Substitutions in a minibinder against pseudouridine-5'-phosphate glycosidase

The target is pseudouridine-5'-phosphate glycosidase from Alkaliphilus metalliredigens.

Target sequence: MKNVEKYLEYAPEVKKAIAEGRPIVALESTIISHGMPYPQNVETAKKVEDMIREGGAVPATIAIVKGKIKVGLTEEELMFLGQSKDVVKASRRDLPLIIAKELNGATTVASTMIIAALAGIKVFVTGGIGGVHRGAQETLDISADLMELAQTNVAVVCAGVKSILDIGLTLEVLETHGVPIVGYQTEDFPAFYTRKSGYGVDYAVANVEELARALKAKWDLDLKGGVVVANPIPEAYAMDEALITQAIDEAVQEAAAKGIQGKETTPFLLTKIKEITEGKSLESNIELVFNNAKIGAELAVALHRLS

Starting binder, the first reference: DAELRVMEDQIEQLQEEVEYHEEVVRRGGDPGEVEEAEFMVFLSPLLQRLMREKRAEYIRRKQ

Predicted structure:
Amino acid sequence: MKNVEKYLEYAPEVKKAIAEGRPIVALESTIISHGMPYPQNVETAKKVEDMIREGGAVPATIAIVKGKIKVGLTEEELMFLGQSKDVVKASRRDLPLIIAKELNGATTVASTMIIAALAGIKVFVTGGIGGVHRGAQETLDISADLMELAQTNVAVVCAGVKSILDIGLTLEVLETHGVPIVGYQTEDFPAFYTRKSGYGVDYAVANVEELARALKAKWDLDLKGGVVVANPIPEAYAMDEALITQAIDEAVQEAAAKGIQGKETTPFLLTKIKEITEGKSLESNIELVFNNAKIGAELAVALHRLS
Amino acid sequence: DAELRVMEDQIEQLQEEVEYHEEVVRRGGDPGEVEEAEFMVFLSPLLQRLMREKRAEYIRRKQ
């Protein structure tokens, strides 16, 4: 623990919160540097931080700037990371080298969990976690996020896994490592853009107080590892498969009416789907993070009250 | 059958588009491009199913 302090730099707000024993919520920086375009990335990060403050907790966005691990970012650092092209994605294996080379790093779920735990932060909010890639039965392509969830005492509030991943295999790996998958007011494991995936969670919790009691029990018993807190995207911002299906049917009819045939049909359909969904996928991504920030702040406060 | 071959070409073309977007997500790069690709990958099972269903209906009607 003491050797760690030479690598960490705390934003003034976070340092004060640690000294005062206030609840803190960790945030990852990959959404800023690699997940959303400028200026939406910076605008979203600021709003997420403000929502956490409004919920009674202190936000700690985690990144690496010139080889120093930042626990909480200043506005200047946030703006820098949101616009820089010289920010590497940093997972567990990258941290020592990024530090040694004095590089800039945006932390993944895995590395954010590591750094949050080093700083004594127990609640982390993200959009979605990594997982098992499709085809991993042959390639063994599995995110370091799952191994970190197996060993690092941080609760991760998310809306599911990224779309390239195999949900079923991801849940199997988590089960094998004894990582609880807890649905916030749901029995269904969400699929990021939608509230349901066809897979279930291990347990539903009714509120953050029940969840906080479960987290306290887990870590009081020294059951090492994290918890996936599956918090579905709000209904208002969830993708509507029926609406998309209707739009495809209408586009097919439009193609026929315009005499669009043959090899032109597929590009026409894809263009129409992009037009119908223009901006909605980014809006959904932003709004699910806002929803996770709200629950994450409430959870951090509830967990703090039990200490 | 000329119409069936067109449908099969469209299904193949869609598969190529899905593979392209999966690669964009995997490699990373421009955040705006990655965000759009993530959503297109999410939609791909629905699109593939709908196109295959249209081909199946055409085959049945020709019987």

All structures and outcomes here come from computed predictions of the interface, not from measurement.

1. What happens with Q10M, E36I and K54Y? Binder Q10 hydrogen-bonds to target T265, E36 pairs with target K274, and K54 grazes target V252. Prediction: a large gain, making this the reference. M10 lies against target A251, T265 and L269, Y54 meets target I248, D249 and V252, and I36 has no lasting contact. Added nonpolar packing may help, but no single substitution can be credited.

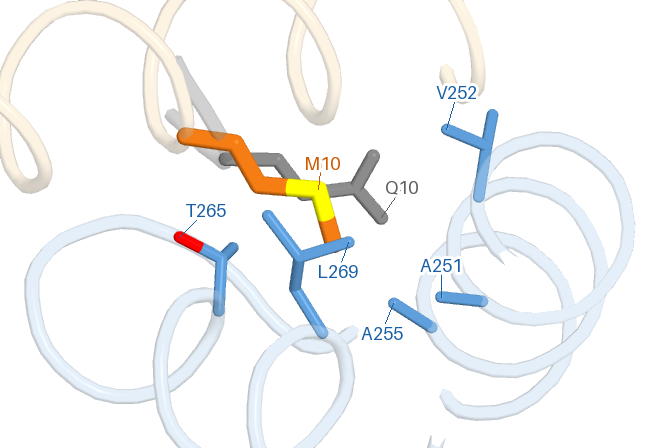
Q10M near target A251, T265 and L269, with the old side chain gray (overlaid on the new pose), the new one orange and target residues blue. The close-ups each come from a single predicted structure, whose polar contacts are dashed; only those that persist from model to model count as bonds in the text.

2. What does Q13G do in the first helix, where glutamine rests against target G262 and K263? Prediction: the variant is expected to be a stronger binder and becomes the reference. Glycine only brushes target T266, but binder L14 now reaches that residue, and M10 adds a backbone hydrogen bond to target T265. Removing the side chain may let the helix settle closer.

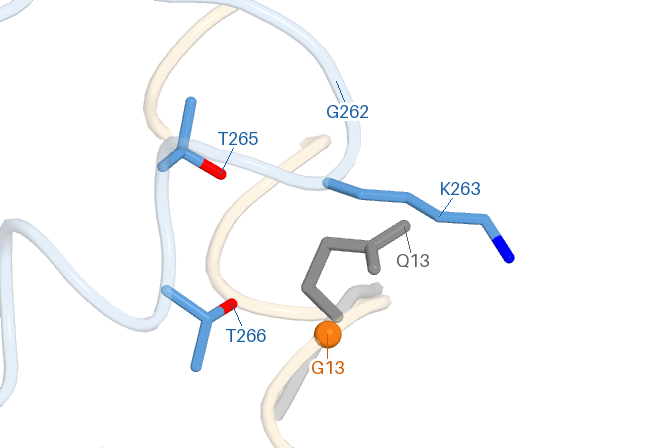
Q13G beside target G262, K263, T265 and T266.

3. How do V6Y and M51L fare? Binder V6 touches target V252, A255 and A256, while M51 touches target I248, V252 and L269. Prediction: affinity is expected to be far lower, so the reference stays. Y6 reaches target I260, Q261 and T265, and both new residues lose target V252. The ring may be too bulky for valine's site.

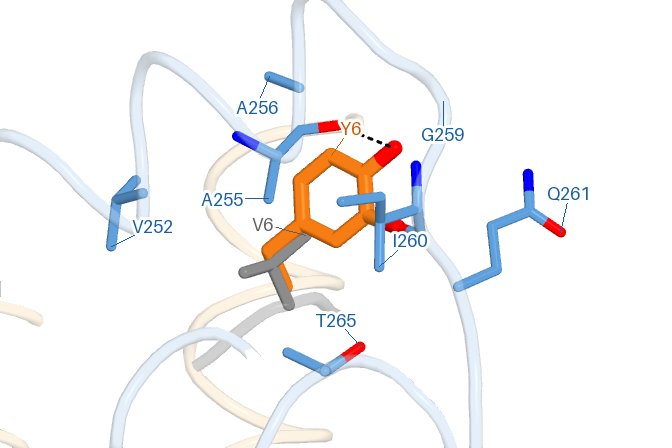
V6Y among target V252, A255, A256, I260 and Q261.

4. What follows from P45R and Y54K in the second helix? Binder P45 has no stable contact, while Y54 touches target I248 and V252 and hydrogen-bonds to D249. Prediction: a gain, and both substitutions enter the reference. K54 forms a salt bridge with target D249, and R45 touches target R134 despite their like charges. The bridge could help, as could removing a proline from a helix.

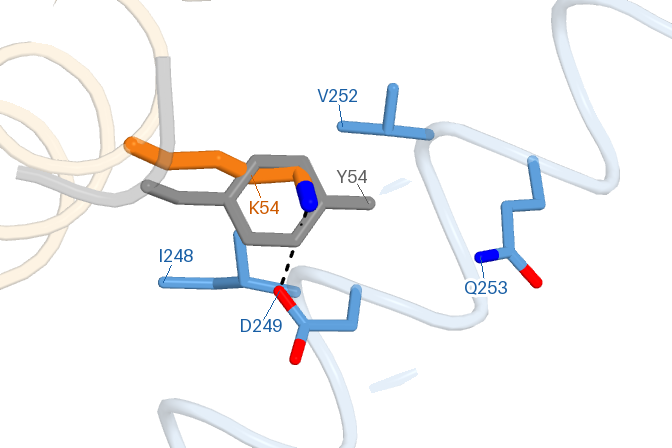
Y54K near target I248, D249 and V252.

5. What about L47A and R49L? Binder L47 sits against target I248 and I273, and R49 forms a salt bridge with target E241. Prediction: a loss, so neither is kept. A47 hardly reaches the two isoleucines, and L49 has no steady partner. Reduced packing, the missing charge pair or both may be responsible.

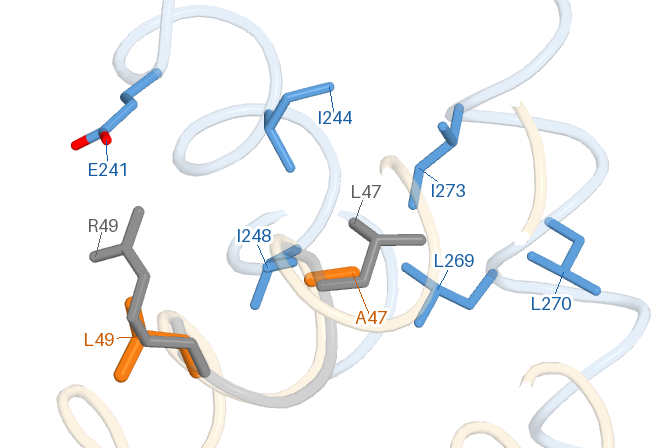
L47A and R49L with target E241, I248 and I273.

6. How does M10N fare, given that methionine lies against target A251, T265 and L269? Prediction: this is expected to be a much weaker binder and is set aside. N10 hydrogen-bonds to target T266 but loses A251. A short polar side chain apparently cannot replace methionine's nonpolar reach.

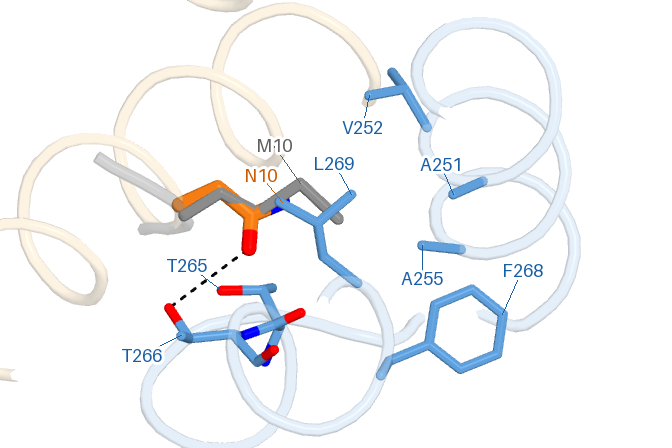
M10N near target A251, T265, T266 and L269.

7. What do G13A and R26P change? Binder G13 brushes target T266, and R26 has no lasting contact. Prediction: lower affinity is expected, and the reference holds. A13 grazes target G262, K263, T265 and T266, P26 finds no partner, and binder M10 loses its backbone hydrogen bonds to the target. The methyl group may displace the helix, or proline may distort it.

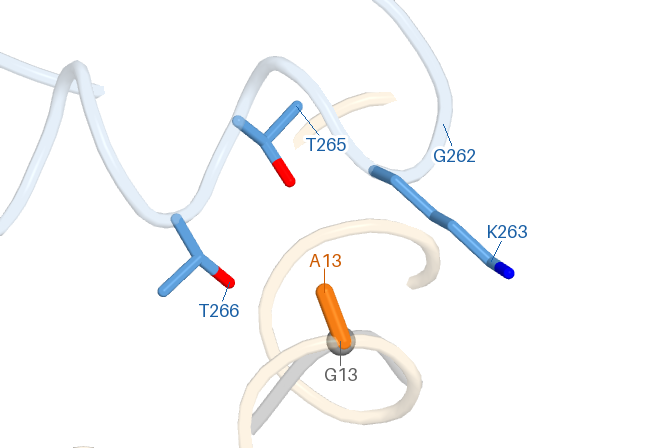
G13A beside target G262, K263, T265 and T266.

8. What comes of V6Q, G13T and F42M? Binder V6 touches target V252, A255 and A256, G13 skims target T266, and F42 meets target Y193, T194 and M239. Prediction: a large loss, so none is retained. Q6 loses valine's partners, T13 rests on target T266, and M42 loses target T194. Poorer packing and crowding at binder position 13 are both plausible causes.

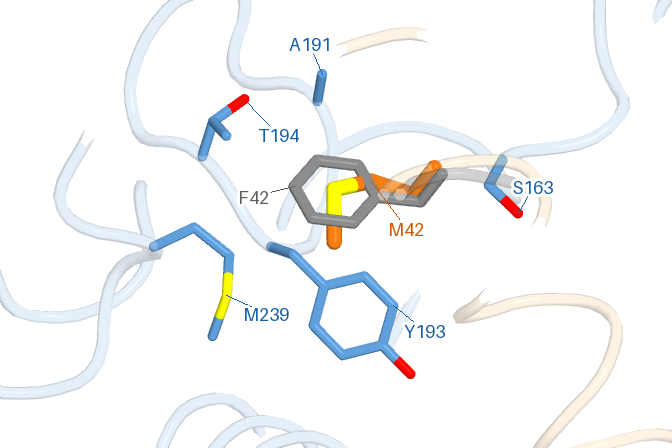
F42M with target Y193, T194 and M239.

9. What does M51L do alone, where methionine contacts target I248 and V252? Prediction: affinity is expected to be about the same, and the reference stays. L51 keeps target I248, while binder M10 picks up target V252. This tolerance suggests that V6Y drives the predicted loss in trial 3, although the reference there differs.

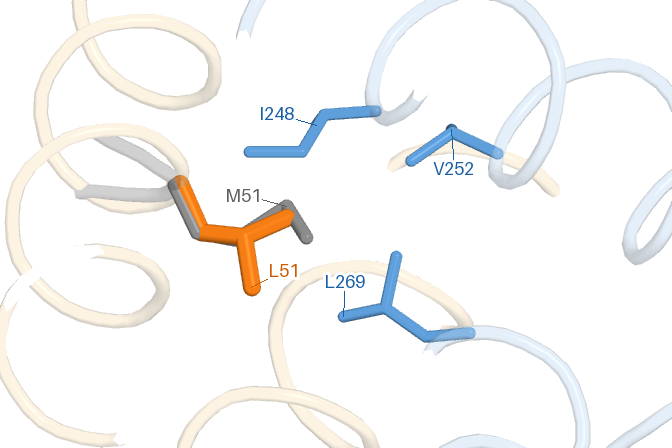
M51L near target I248, V252 and L269.

10. How does E35M fare, replacing a glutamate that hydrogen-bonds to target N285? Prediction: little change, so the reference keeps E35. M35 lies against target P37, S281, L282 and N285, but binder E22 and V25 lose contact with target I164. These changes may cancel.

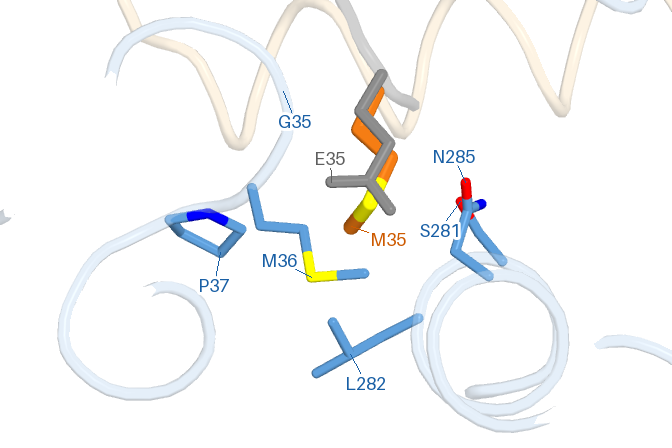
E35M among target P37, S281, L282 and N285.

11. What happens with V6I and E35K? Binder V6 touches target V252, A255 and A256, and E35 bonds to target N285. Prediction: similar affinity is expected, and neither is adopted. I6 keeps all three partners, while K35 touches target G35. Isoleucine seems to fit valine's site, and the bond to target N285 appears dispensable.

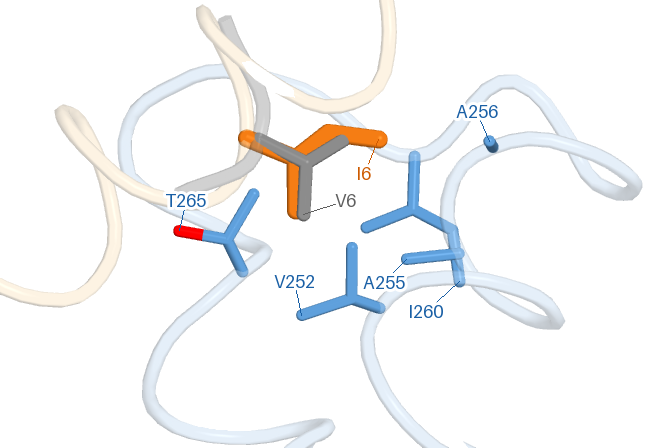
V6I near target V252, A255 and A256.

12. What about G13D, E22H and F39Q? Binder G13 grazes target T266, E22 pairs with target R134 and touches I164, and F39 spans target Y193, M239, T277, K280 and S281. Prediction: the variant is expected to bind far worse and is dropped. D13 hydrogen-bonds to target T266, H22 loses the salt bridge, and Q39 keeps only target S281. Losing the ring's broad packing is a likely contributor, though binder M10 also loses backbone hydrogen bonds.

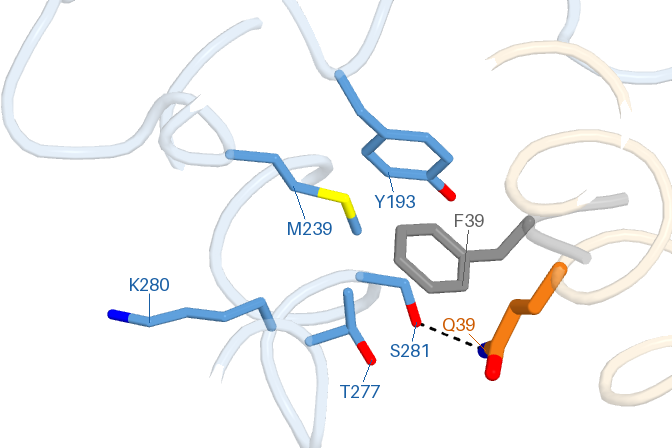
F39Q among target Y193, M239, T277, K280 and S281.

13. What do P31Q and R49K do? Binder P31 touches target H34, and R49 pairs with target E241. Prediction: no appreciable change, leaving the reference in place. Q31 meets target S33, and K49 has no steady contact. The salt bridge thus seems optional, which points toward L47A as the main cost in trial 5.

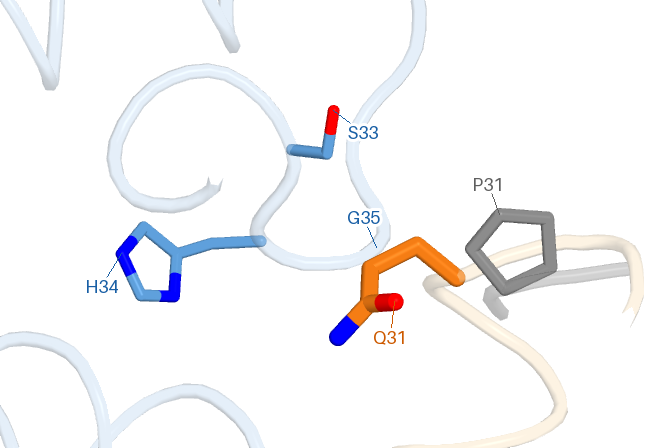
P31Q beside target S33, H34 and G35.

14. How do M10W, V18W and R49Y fare? Binder M10 meets target A251, T265 and L269, V18 has no stable partner, and R49 pairs with target E241. Prediction: a large loss, so none is carried forward. W10 keeps methionine's packing partners and adds target V252, W18 touches target R134, and Y49 has no lasting contact. Binder L14 and E17 lose contacts, so the bulky rings may shift the first helix.

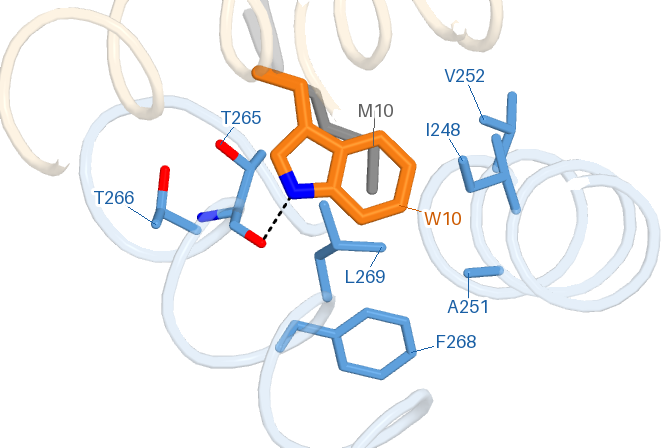
M10W near target A251, V252, T265 and L269.

15. What results from R45W, M51L and K54F? Binder R45 lies by target R134, M51 touches target I248 and V252, and K54 pairs with target D249. Prediction: affinity is expected to stay about level, and the reference remains. W45 meets target A191, L51 keeps target I248, and F54 covers target I248 and D249. New packing and relief of charge repulsion may offset the lost salt bridge.

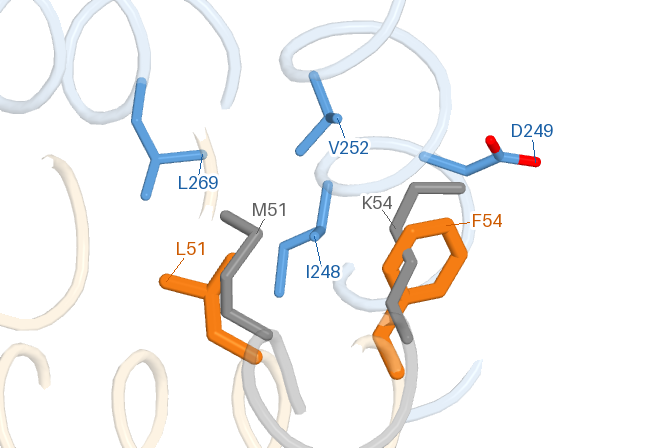
K54F and M51L with target I248, D249, V252 and L269.

The best design is the reference from trial 4, which is predicted to bind far better than the start and has a confidently modelled interface. It carries Q10M, Q13G, E36I and P45R, with position 54 back to lysine.

Final sequence: DAELRVMEDMIEGLQEEVEYHEEVVRRGGDPGEVEIAEFMVFLSRLLQRLMREKRAEYIRRKQ

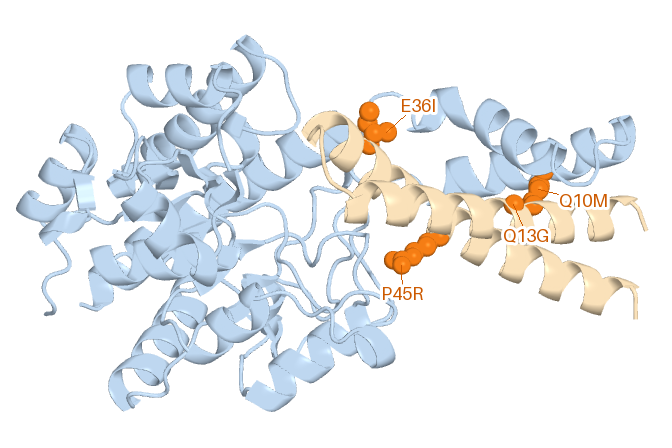
The final complex, with the target pale blue, the binder pale orange and side chains that differ from the start as orange spheres.

On the binder's first helix, the predictions favor methionine at position 10, against target A251, T265 and L269, and glycine at 13, beside target T266. Single substitutions support both choices. Position 6 suits valine or isoleucine against target V252, A255 and A256.

On the second helix, combined substitutions suggest keeping phenylalanines at 39 and 42, against target Y193 and M239, and leucine at 47, against target I248 and I273. Binder position 51 accepts methionine or leucine, and lysine at 54 complements target D249 without appearing essential. Binder positions 31, 35, 45 and 49 allow some variety.

The predictions disfavor a short polar residue at binder position 10. With less certainty, they also disfavor tryptophan there, tyrosine or glutamine at 6, side chains at 13, and trimming the large nonpolar residues at 39, 42 and 47.